# Redesigning a nanobody against 40S ribosomal protein S12

The target is 40S ribosomal protein S12: MAEEGVAAGGVMDINTALQEVLKTALIHDGLARGIREAAEALDKCQAHLCVFASNCDEPMYVKLVEALCAEHQINLIKVDDNKKLGEWIGLCKIDREREPRKVVGCSCVVVKDYGKESQAKDVIEEYFKCKK

The starting nanobody, numbered sequentially rather than by an antibody scheme: QVQLVESGGGLVQAGGSLRLSCTASGYTSSIYGEAWYRQAPGKERELVAAIEFRGVTYYADSVKGRFTISRDNTKNTVSLQMDSLKPEDTAVYYCNALLDERGTDRLEKFWGQGTQVTVSS

Co-folded model of the target and the binder:
């Protein structure tokens, strides 16, 4: 058995669980990808989980996403690994823009449908119970 | 070419009110959100208030209850109503907008030139 997962081997870590949940939801067409689709899903009460990459230091984006999730009482997870988040949700990293300073590197996705029950989903749900 | 033009700054006595306005033009993508930042001499620029395209707002703790951000979509204007002004609110206020390219999650940020707000004792 590989030892790379030993730190989370007895308990699936939250980052691994999140990746699994997003992959399953994507396969079942259960993601709202991008900020406008995410906001619409939240407004329509279709959201179960909001995920965004926190490696962007744009205060307006971060504070508005947090406010939107709080208004709708939706659980929010911030991830530091925006490369994996982008790959899982089909948003490519912006690397060929002519004006990279103007581009905000944040990604936002909302889970509308988990697709199926899983250990990863259970880990996510338990995380939010303990976080309160 | 995107342009943000601020107006409404000036000198006011403590306890007074001012209303800042920011008009956006020249953009080809949709606006995700607009915000007011401020920067006092020798300090870092800080977020004061923000509003996103569906009307969800954010306020810094230092201005909650005194400042109100609002947007008029028909005029592409965002306003900051500043009541009960204090000398510590003295700063250059900057309008900021984030534009969302359709369906790409590629936000671009744009800044105005700034407008001075001075609150005297």
């Amino acid at each position: 058995m590989a030892e790379e997962g030993v730190a989370a081997g007895g308990v699936m870590d939250i980052n691994t669980a999140l990746q699994e949940v997003l992959k399953t939801a994507l396969i079942h067409d259960g993601l709202a990808r991008g900020i406008r689709e995410a906001a619409e899903a939240l407004d329509k009460c279709q959201a179960h989980l909001c995920v965004f990459a926190s490696n962007c230091d744009e205060p307006m984006y971060v504070k508005l996403v947090e406010a939107l999730c709080a208004e709708h009482q939706i659980n929010l997870i911030k991830v530091d690994d925006n490369k994996k988040l982008g790959e899982w949700i089909g948003l490519c990293k912006i690397d060929r823009e002519r004006e990279p300073r103007k581009v905000v590197g944040c990604s936002c996705v909302v889970v509308k449908d988990y697709g199926k029950e899983s250990q990863a989903k259970d880990v996510i749900e338990e995380y939010f119970k303990c976080k309160k | 070419q995107v342009q943000l033009v601020e107006s409404g700054g000036g000198l006011v006595q403590a306890g007074g009110s001012l209303r800042l306005s920011c008009t956006a033009s020249g953009y080809t993508s949709s606006i995700y959100g607009e915000a007011w930042y401020r920067q006092a001499p020798g300090k870092e620029r800080e977020l004061v208030a923000a509003i996103e395209f569906r009307g969800v707002t954010y306020y810094a703790d230092s201005v909650k209850g005194r400042f109100t951000i609002s947007r008029d979509n028909t005029k592409n204007t965002v306003s900051l109503q500043m009541d009960s002004l204090k000398p510590e609110d003295t700063a250059v206020y900057y309008c900021n907008a984030l534009l969302d390219e359709r369906g790409t999650d590629r936000l671009e940020k744009f800044w105005g030139q700034g407008t001075q707000v001075t609150v005297s004792s």

Every structure and binding outcome here is a prediction, with no experimental measurement behind it.

## Step 1: A50V

The binder's A50, in CDR2, rests against target L64. With valine there, the design is a far poorer predicted binder. It has no reliable modelled pose, but a plausible reading is that two extra methyl groups do not fit.

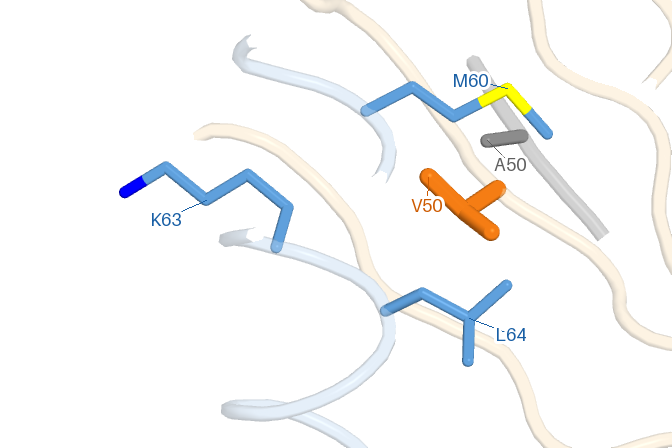
A50V near target M60, K63 and L64, with the old side chain gray, the new one orange and target residues blue. Only one of the repeated predictions is pictured each time, with dashes for its possible hydrogen bonds; only those that persist from model to model count as bonds in the text.

## Step 2: G33K, R54W and V56L

G33 in CDR1 grazes target M60. In CDR2, R54 forms a salt bridge with target D43, and V56 meets target A67 and L68. The variant ranks far lower, and its placement is uncertain. Every replacement adds bulk and one removes a charge pair, so several causes are possible.

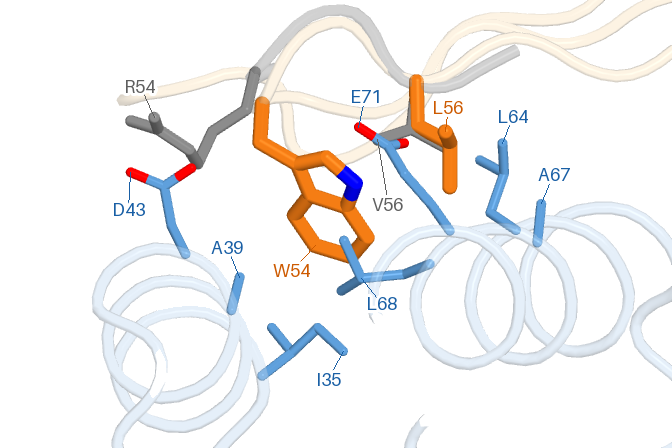
R54W and V56L, laid onto the earlier pose, near target D43, A67 and L68.

## Step 3: F53W, V56R and Y58E

These CDR2 replacements affect F53's contact with target R36 and A39, V56's with A67 and L68, and Y58's with K63. The result is a far poorer predicted binder with no dependable pose. Putting charges at two packing positions may be responsible, though the larger ring could contribute.

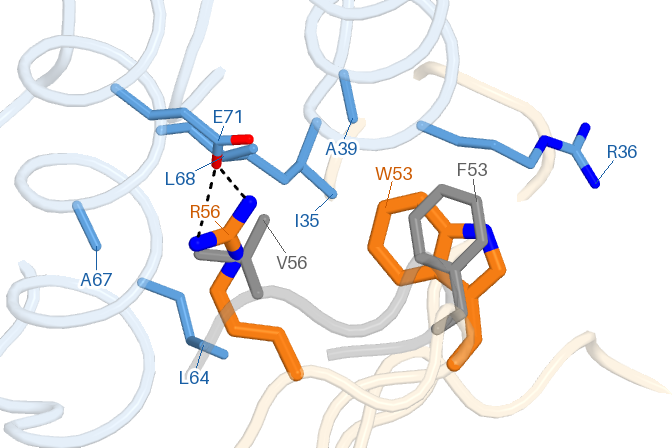
V56R and F53W with target R36, A39, A67 and L68.

## Step 4: L98F

L98 in CDR3 nestles among target E58, M60 and Y61. Phenylalanine ranks lower. Its contacts cannot be read with confidence, but a rigid ring may suit this space less well than leucine does.

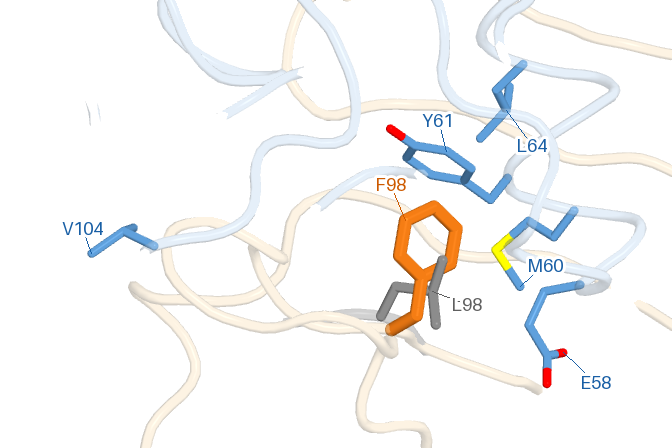
L98F beside target E58, M60 and Y61.

## Step 5: F53S, L98I and L107F

F53 touches target R36 and A39, and L98 touches target E58, M60 and Y61. CDR3's L107 meets target I35, Y61 and V104, sharing a backbone hydrogen bond with the last. The variant ranks about level, so the starting design remains the incumbent.

The pose shifts: S53 has no stable partner, I98 keeps only target M60, and F107 lies against target E58 and Y61. Framework Y37 loses its hydrogen bond to target E58, but new packing on target R36 and G105 may offset the losses.

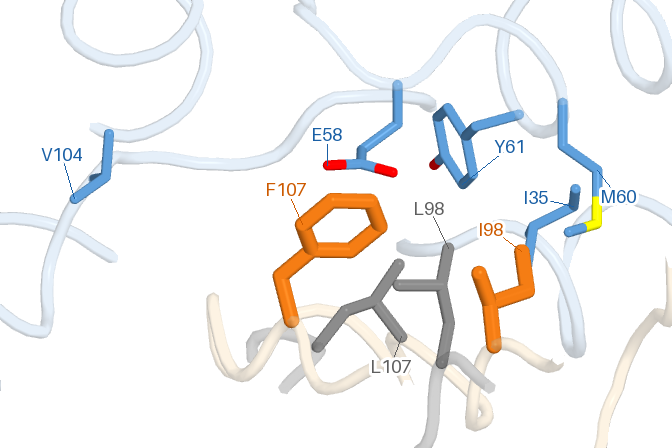
L107F and L98I among target I35, E58, M60 and Y61.

## Step 6: A35I

The binder's A35, in CDR1, sits against target M60. Isoleucine makes a far poorer predicted binder. No trustworthy pose emerges; the larger side chain probably crowds the methionine.

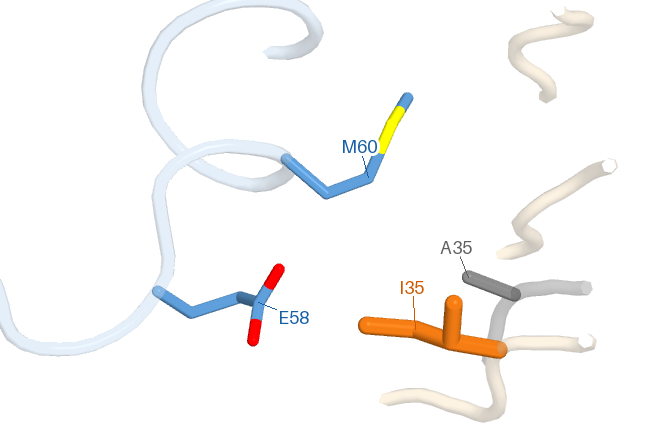
A35I next to target E58 and M60.

## Step 7: Y58K

The binder's Y58 lies against target K63. Lysine here ranks far below the incumbent. The pose is unresolved, but trading an aromatic surface for a positive charge beside another lysine is a likely cause.

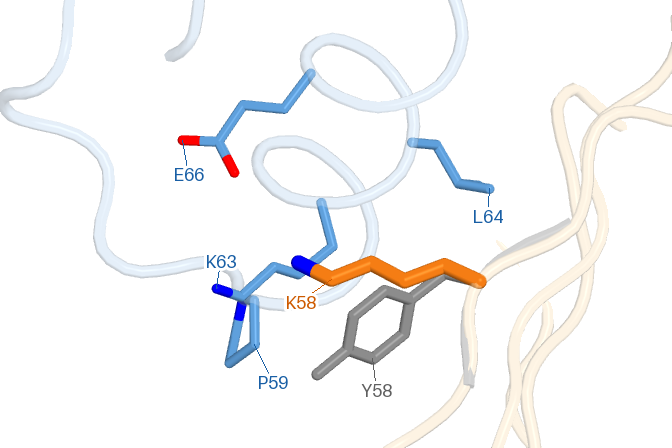
Y58K, laid onto the earlier pose, near target P59, K63 and E66.

## Step 8: D100I

D100 in CDR3 touches target I35 and forms a salt bridge with target R36. The isoleucine variant is a better predicted binder and becomes the incumbent.

I100 packs against target R36, while binder D105 and K109 gain packing on target I35 and E58, respectively. Binder Y37 loses its hydrogen bond to E58. Nonpolar contact may be worth more here than the salt bridge, since charged groups pay a price for shedding water.

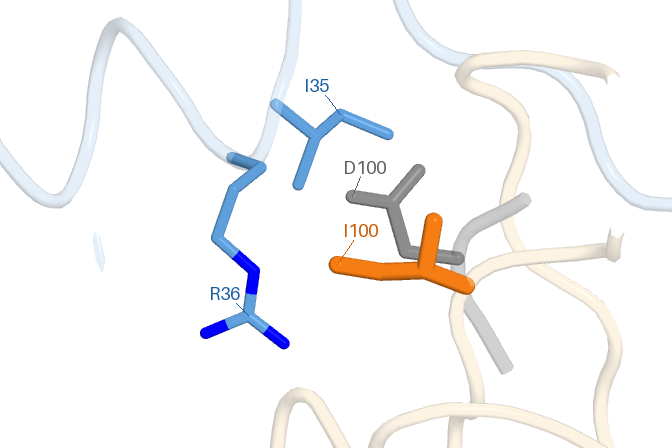
D100I beside target I35 and R36.

## Step 9: I51L, Y58S and D105T

I51 in CDR2 brushes target L64, and Y58 meets target K63. CDR3's D105 touches target G34 and I35, hydrogen-bonding to the latter's backbone. This combination ranks far lower and cannot be placed reliably. Losing the tyrosine ring is one suspect, as in step 7, but the effects are not separable.

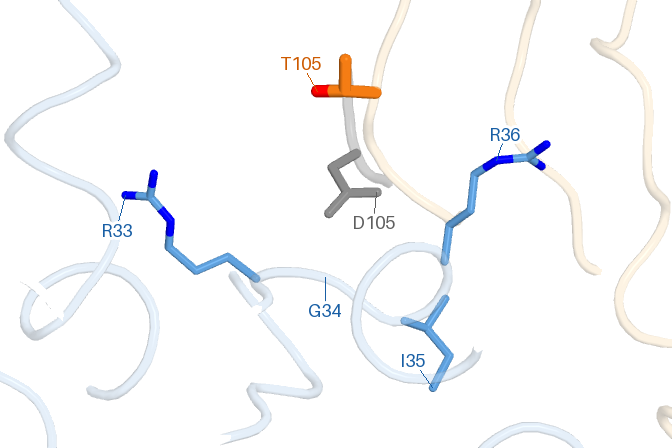
D105T near target G34, I35 and R36.

## Step 10: S30P, L98F and E108D

In the incumbent, CDR1's S30 skims target R36, L98 rests on target M60, and CDR3's E108 has no lasting contact. The variant is a far poorer predicted binder, without a credible pose. L98F was already unfavorable alone, and proline may add backbone strain.

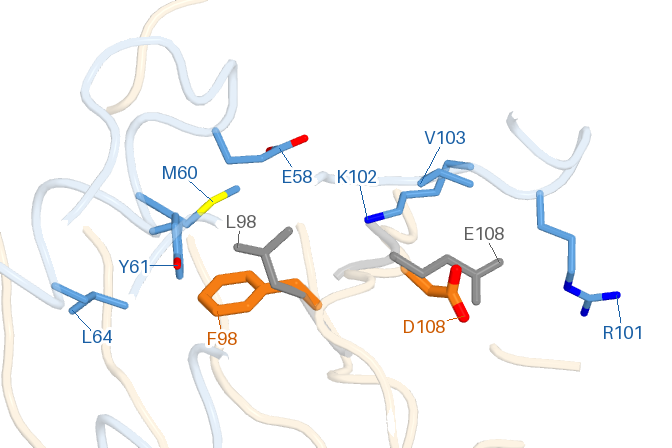
L98F and E108D with target M60, Y61 and K102.

## Step 11: Y32F, E34I and E101D

In CDR1, Y32 contacts target I35 and Y61, while E34 just reaches target M60. E101 in CDR3 has no regular partner. The design ranks higher, and all three replacements carry forward.

F32 now packs against target Y61 and L64, whereas I34 and D101 remain peripheral. Binder L98 gains contact with target Y61, and F53 loses target A39. Dropping the hydroxyl may help the ring settle on a hydrophobic patch, although no replacement is tested alone.

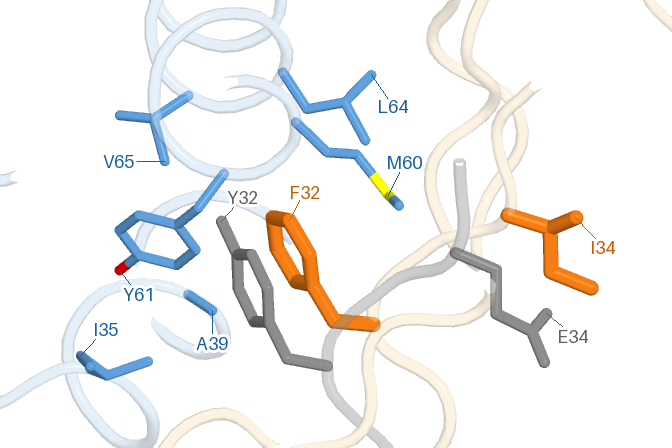
Y32F and E34I near target I35, M60, Y61 and L64.

## Step 12: L98Y

L98 now touches target E58, M60 and Y61. Tyrosine gives a poorer predicted binder. It hydrogen-bonds to E58 and keeps the other two contacts, but binder F32 loses target Y61 and binder N96 loses target M60. A ring here seems to disturb its neighbors, which would also fit step 4.

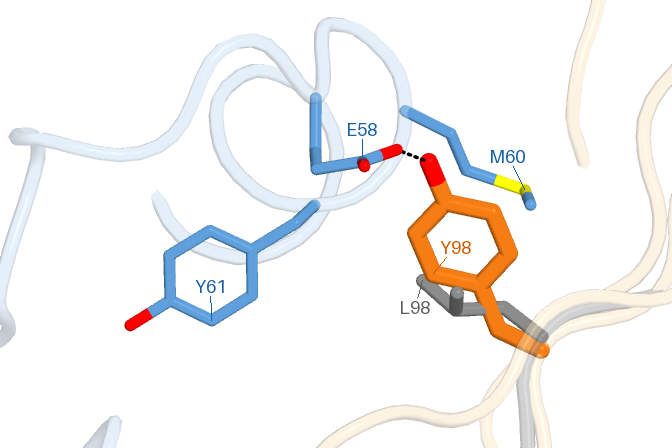
L98Y with target E58, M60 and Y61, the old binder laid onto the new pose.

## Step 13: S30T

S30 makes only glancing contact with target R36. Threonine ranks about the same and is not kept. It does hydrogen-bond to R36, but that bond may merely replace one with water.

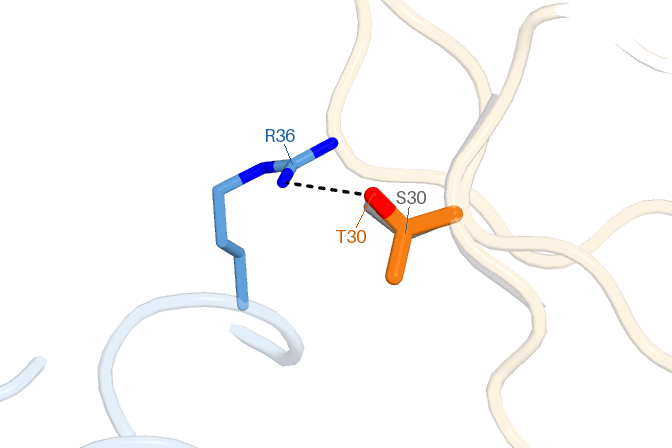
S30T beside target R36, the old binder laid onto the new pose.

## Step 14: A50S, I51L and R102N

A50 sits against target L64, I51 grazes it, and CDR3's R102 makes no consistent contact. The variant ranks far lower, leaving no firm pose to interpret. A hydroxyl may be unwelcome beside that leucine, though I51L also featured in step 9's large drop.

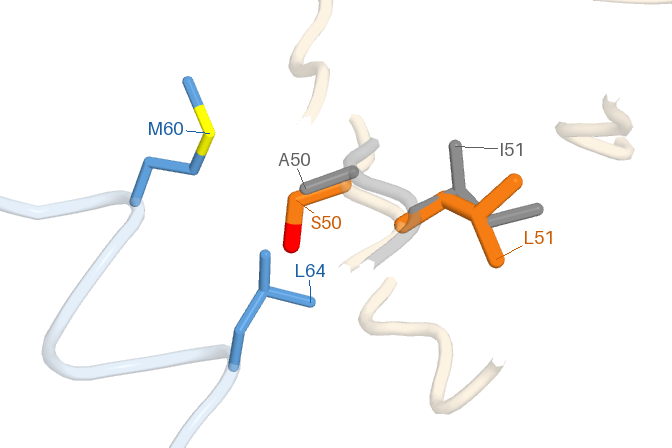
A50S and I51L, laid onto the earlier pose, near target M60 and L64.

## Step 15: F53R

By now, F53 has no persistent contact with the target. Arginine makes a better predicted binder, the new incumbent. R53 forms a salt bridge with target D43. Binder E52 also lies near that aspartate, so the positive charge may ease their repulsion.

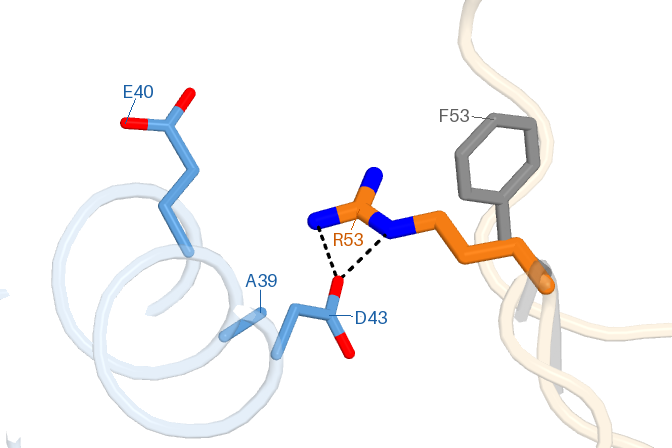
F53R with target A39, E40 and D43.

## Step 16: G33A, E52S and I100D

G33 lightly touches target M60 and L64. E52 packs against target L64 and L68, close to D43, and I100 meets target I35 and R36. Together the replacements rank far lower.

In a shifted pose, A33 presses on target M60, S52 scarcely reaches L64, and D100 regains its salt bridge with R36. Binder R53 cedes target D43 to R54 and approaches the like-charged target R36, while binder D105 loses its bond to target I35's backbone. The rearrangement probably costs more than the restored charge pair returns.

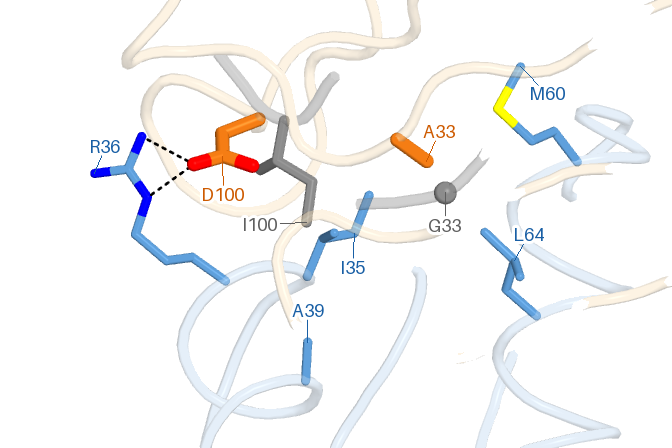
I100D and G33A among target I35, R36, M60 and L64.

## Step 17: V56T, T104Y and L107Y

V56 contacts target A67, L68 and E71. In CDR3, T104 has no stable partner, and L107 touches target I35, E58 and Y61. This design is a better predicted binder and takes over as incumbent.

T56 keeps valine's contacts and adds a hydrogen bond to target E71. Y104 spreads across target R33, G34, L91 and V104, with a backbone hydrogen bond to I35, and Y107 additionally reaches target C56. Binder D105 leaves target G34 and I35 for N82, C106 and S107. The broader interface likely helps, though no single replacement can claim the credit.

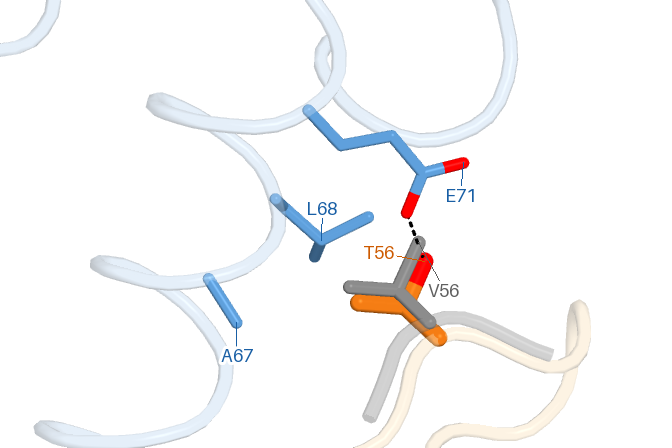
V56T beside target A67, L68 and E71.

## Step 18: D105T

The binder's D105 now lies along target G105, C106 and S107, hydrogen-bonding to N82 and to S107's side chain and backbone. Threonine ranks lower. It only brushes target I35, G105 and C106, probably because one hydroxyl cannot sustain the carboxylate's hydrogen bonds.

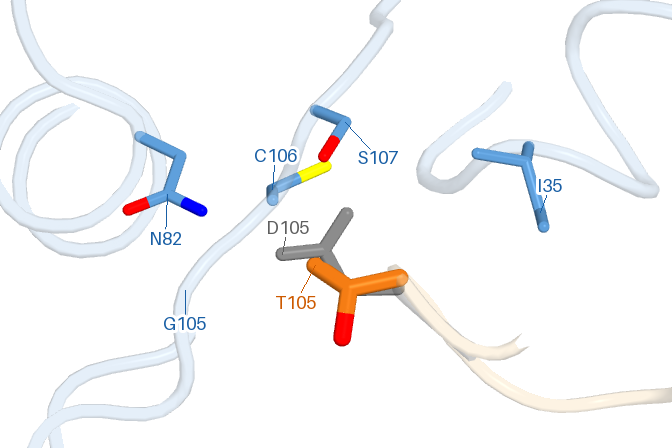
D105T near target N82, G105, C106 and S107.

## The final design

The best design comes from step 17 and ranks far above the start. It carries Y32F, E34I, F53R, V56T, D100I, E101D, T104Y and L107Y, and its interface is predicted with confidence.

Final sequence: QVQLVESGGGLVQAGGSLRLSCTASGYTSSIFGIAWYRQAPGKERELVAAIERRGTTYYADSVKGRFTISRDNTKNTVSLQMDSLKPEDTAVYYCNALLIDRGYDRYEKFWGQGTQVTVSS

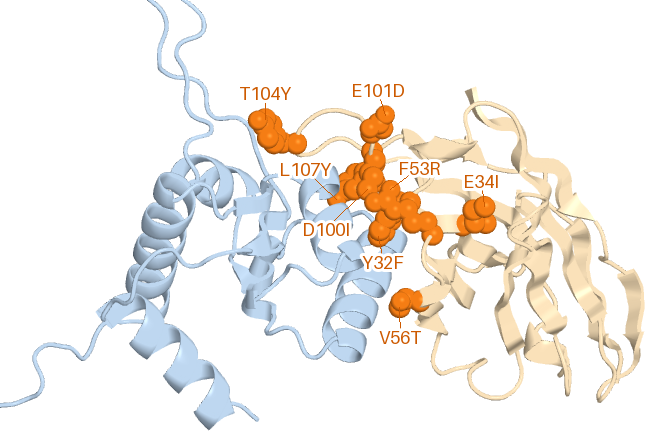
The final complex, with the target pale blue, the binder pale orange and side chains that differ from the start as orange spheres.

## What this target wants from a binder

The predictions favor a close, largely nonpolar fit over the target helix bearing M60, Y61, K63 and L64. On the binder, that means alanine at 35 and 50, an aliphatic side chain such as leucine at 98, and aromatic rings at 32 and 58.

Around that core, they favor isoleucine at 100 against target I35 and R36, arginine at 53 facing target D43, and aspartate at 105 bonding to target N82 and S107. Binder K109 pairs with target E58 in both the starting and final models. Threonine at 56 and tyrosines at 104 and 107 are favored as a set.

The predictions argue against added bulk at binder positions 35 and 50, rings at 98, lysine at 58 and threonine at 105. An extra polar contact is not enough in itself: the hydrogen bond from T30 brings no predicted gain, and the one from Y98 comes with lost packing nearby.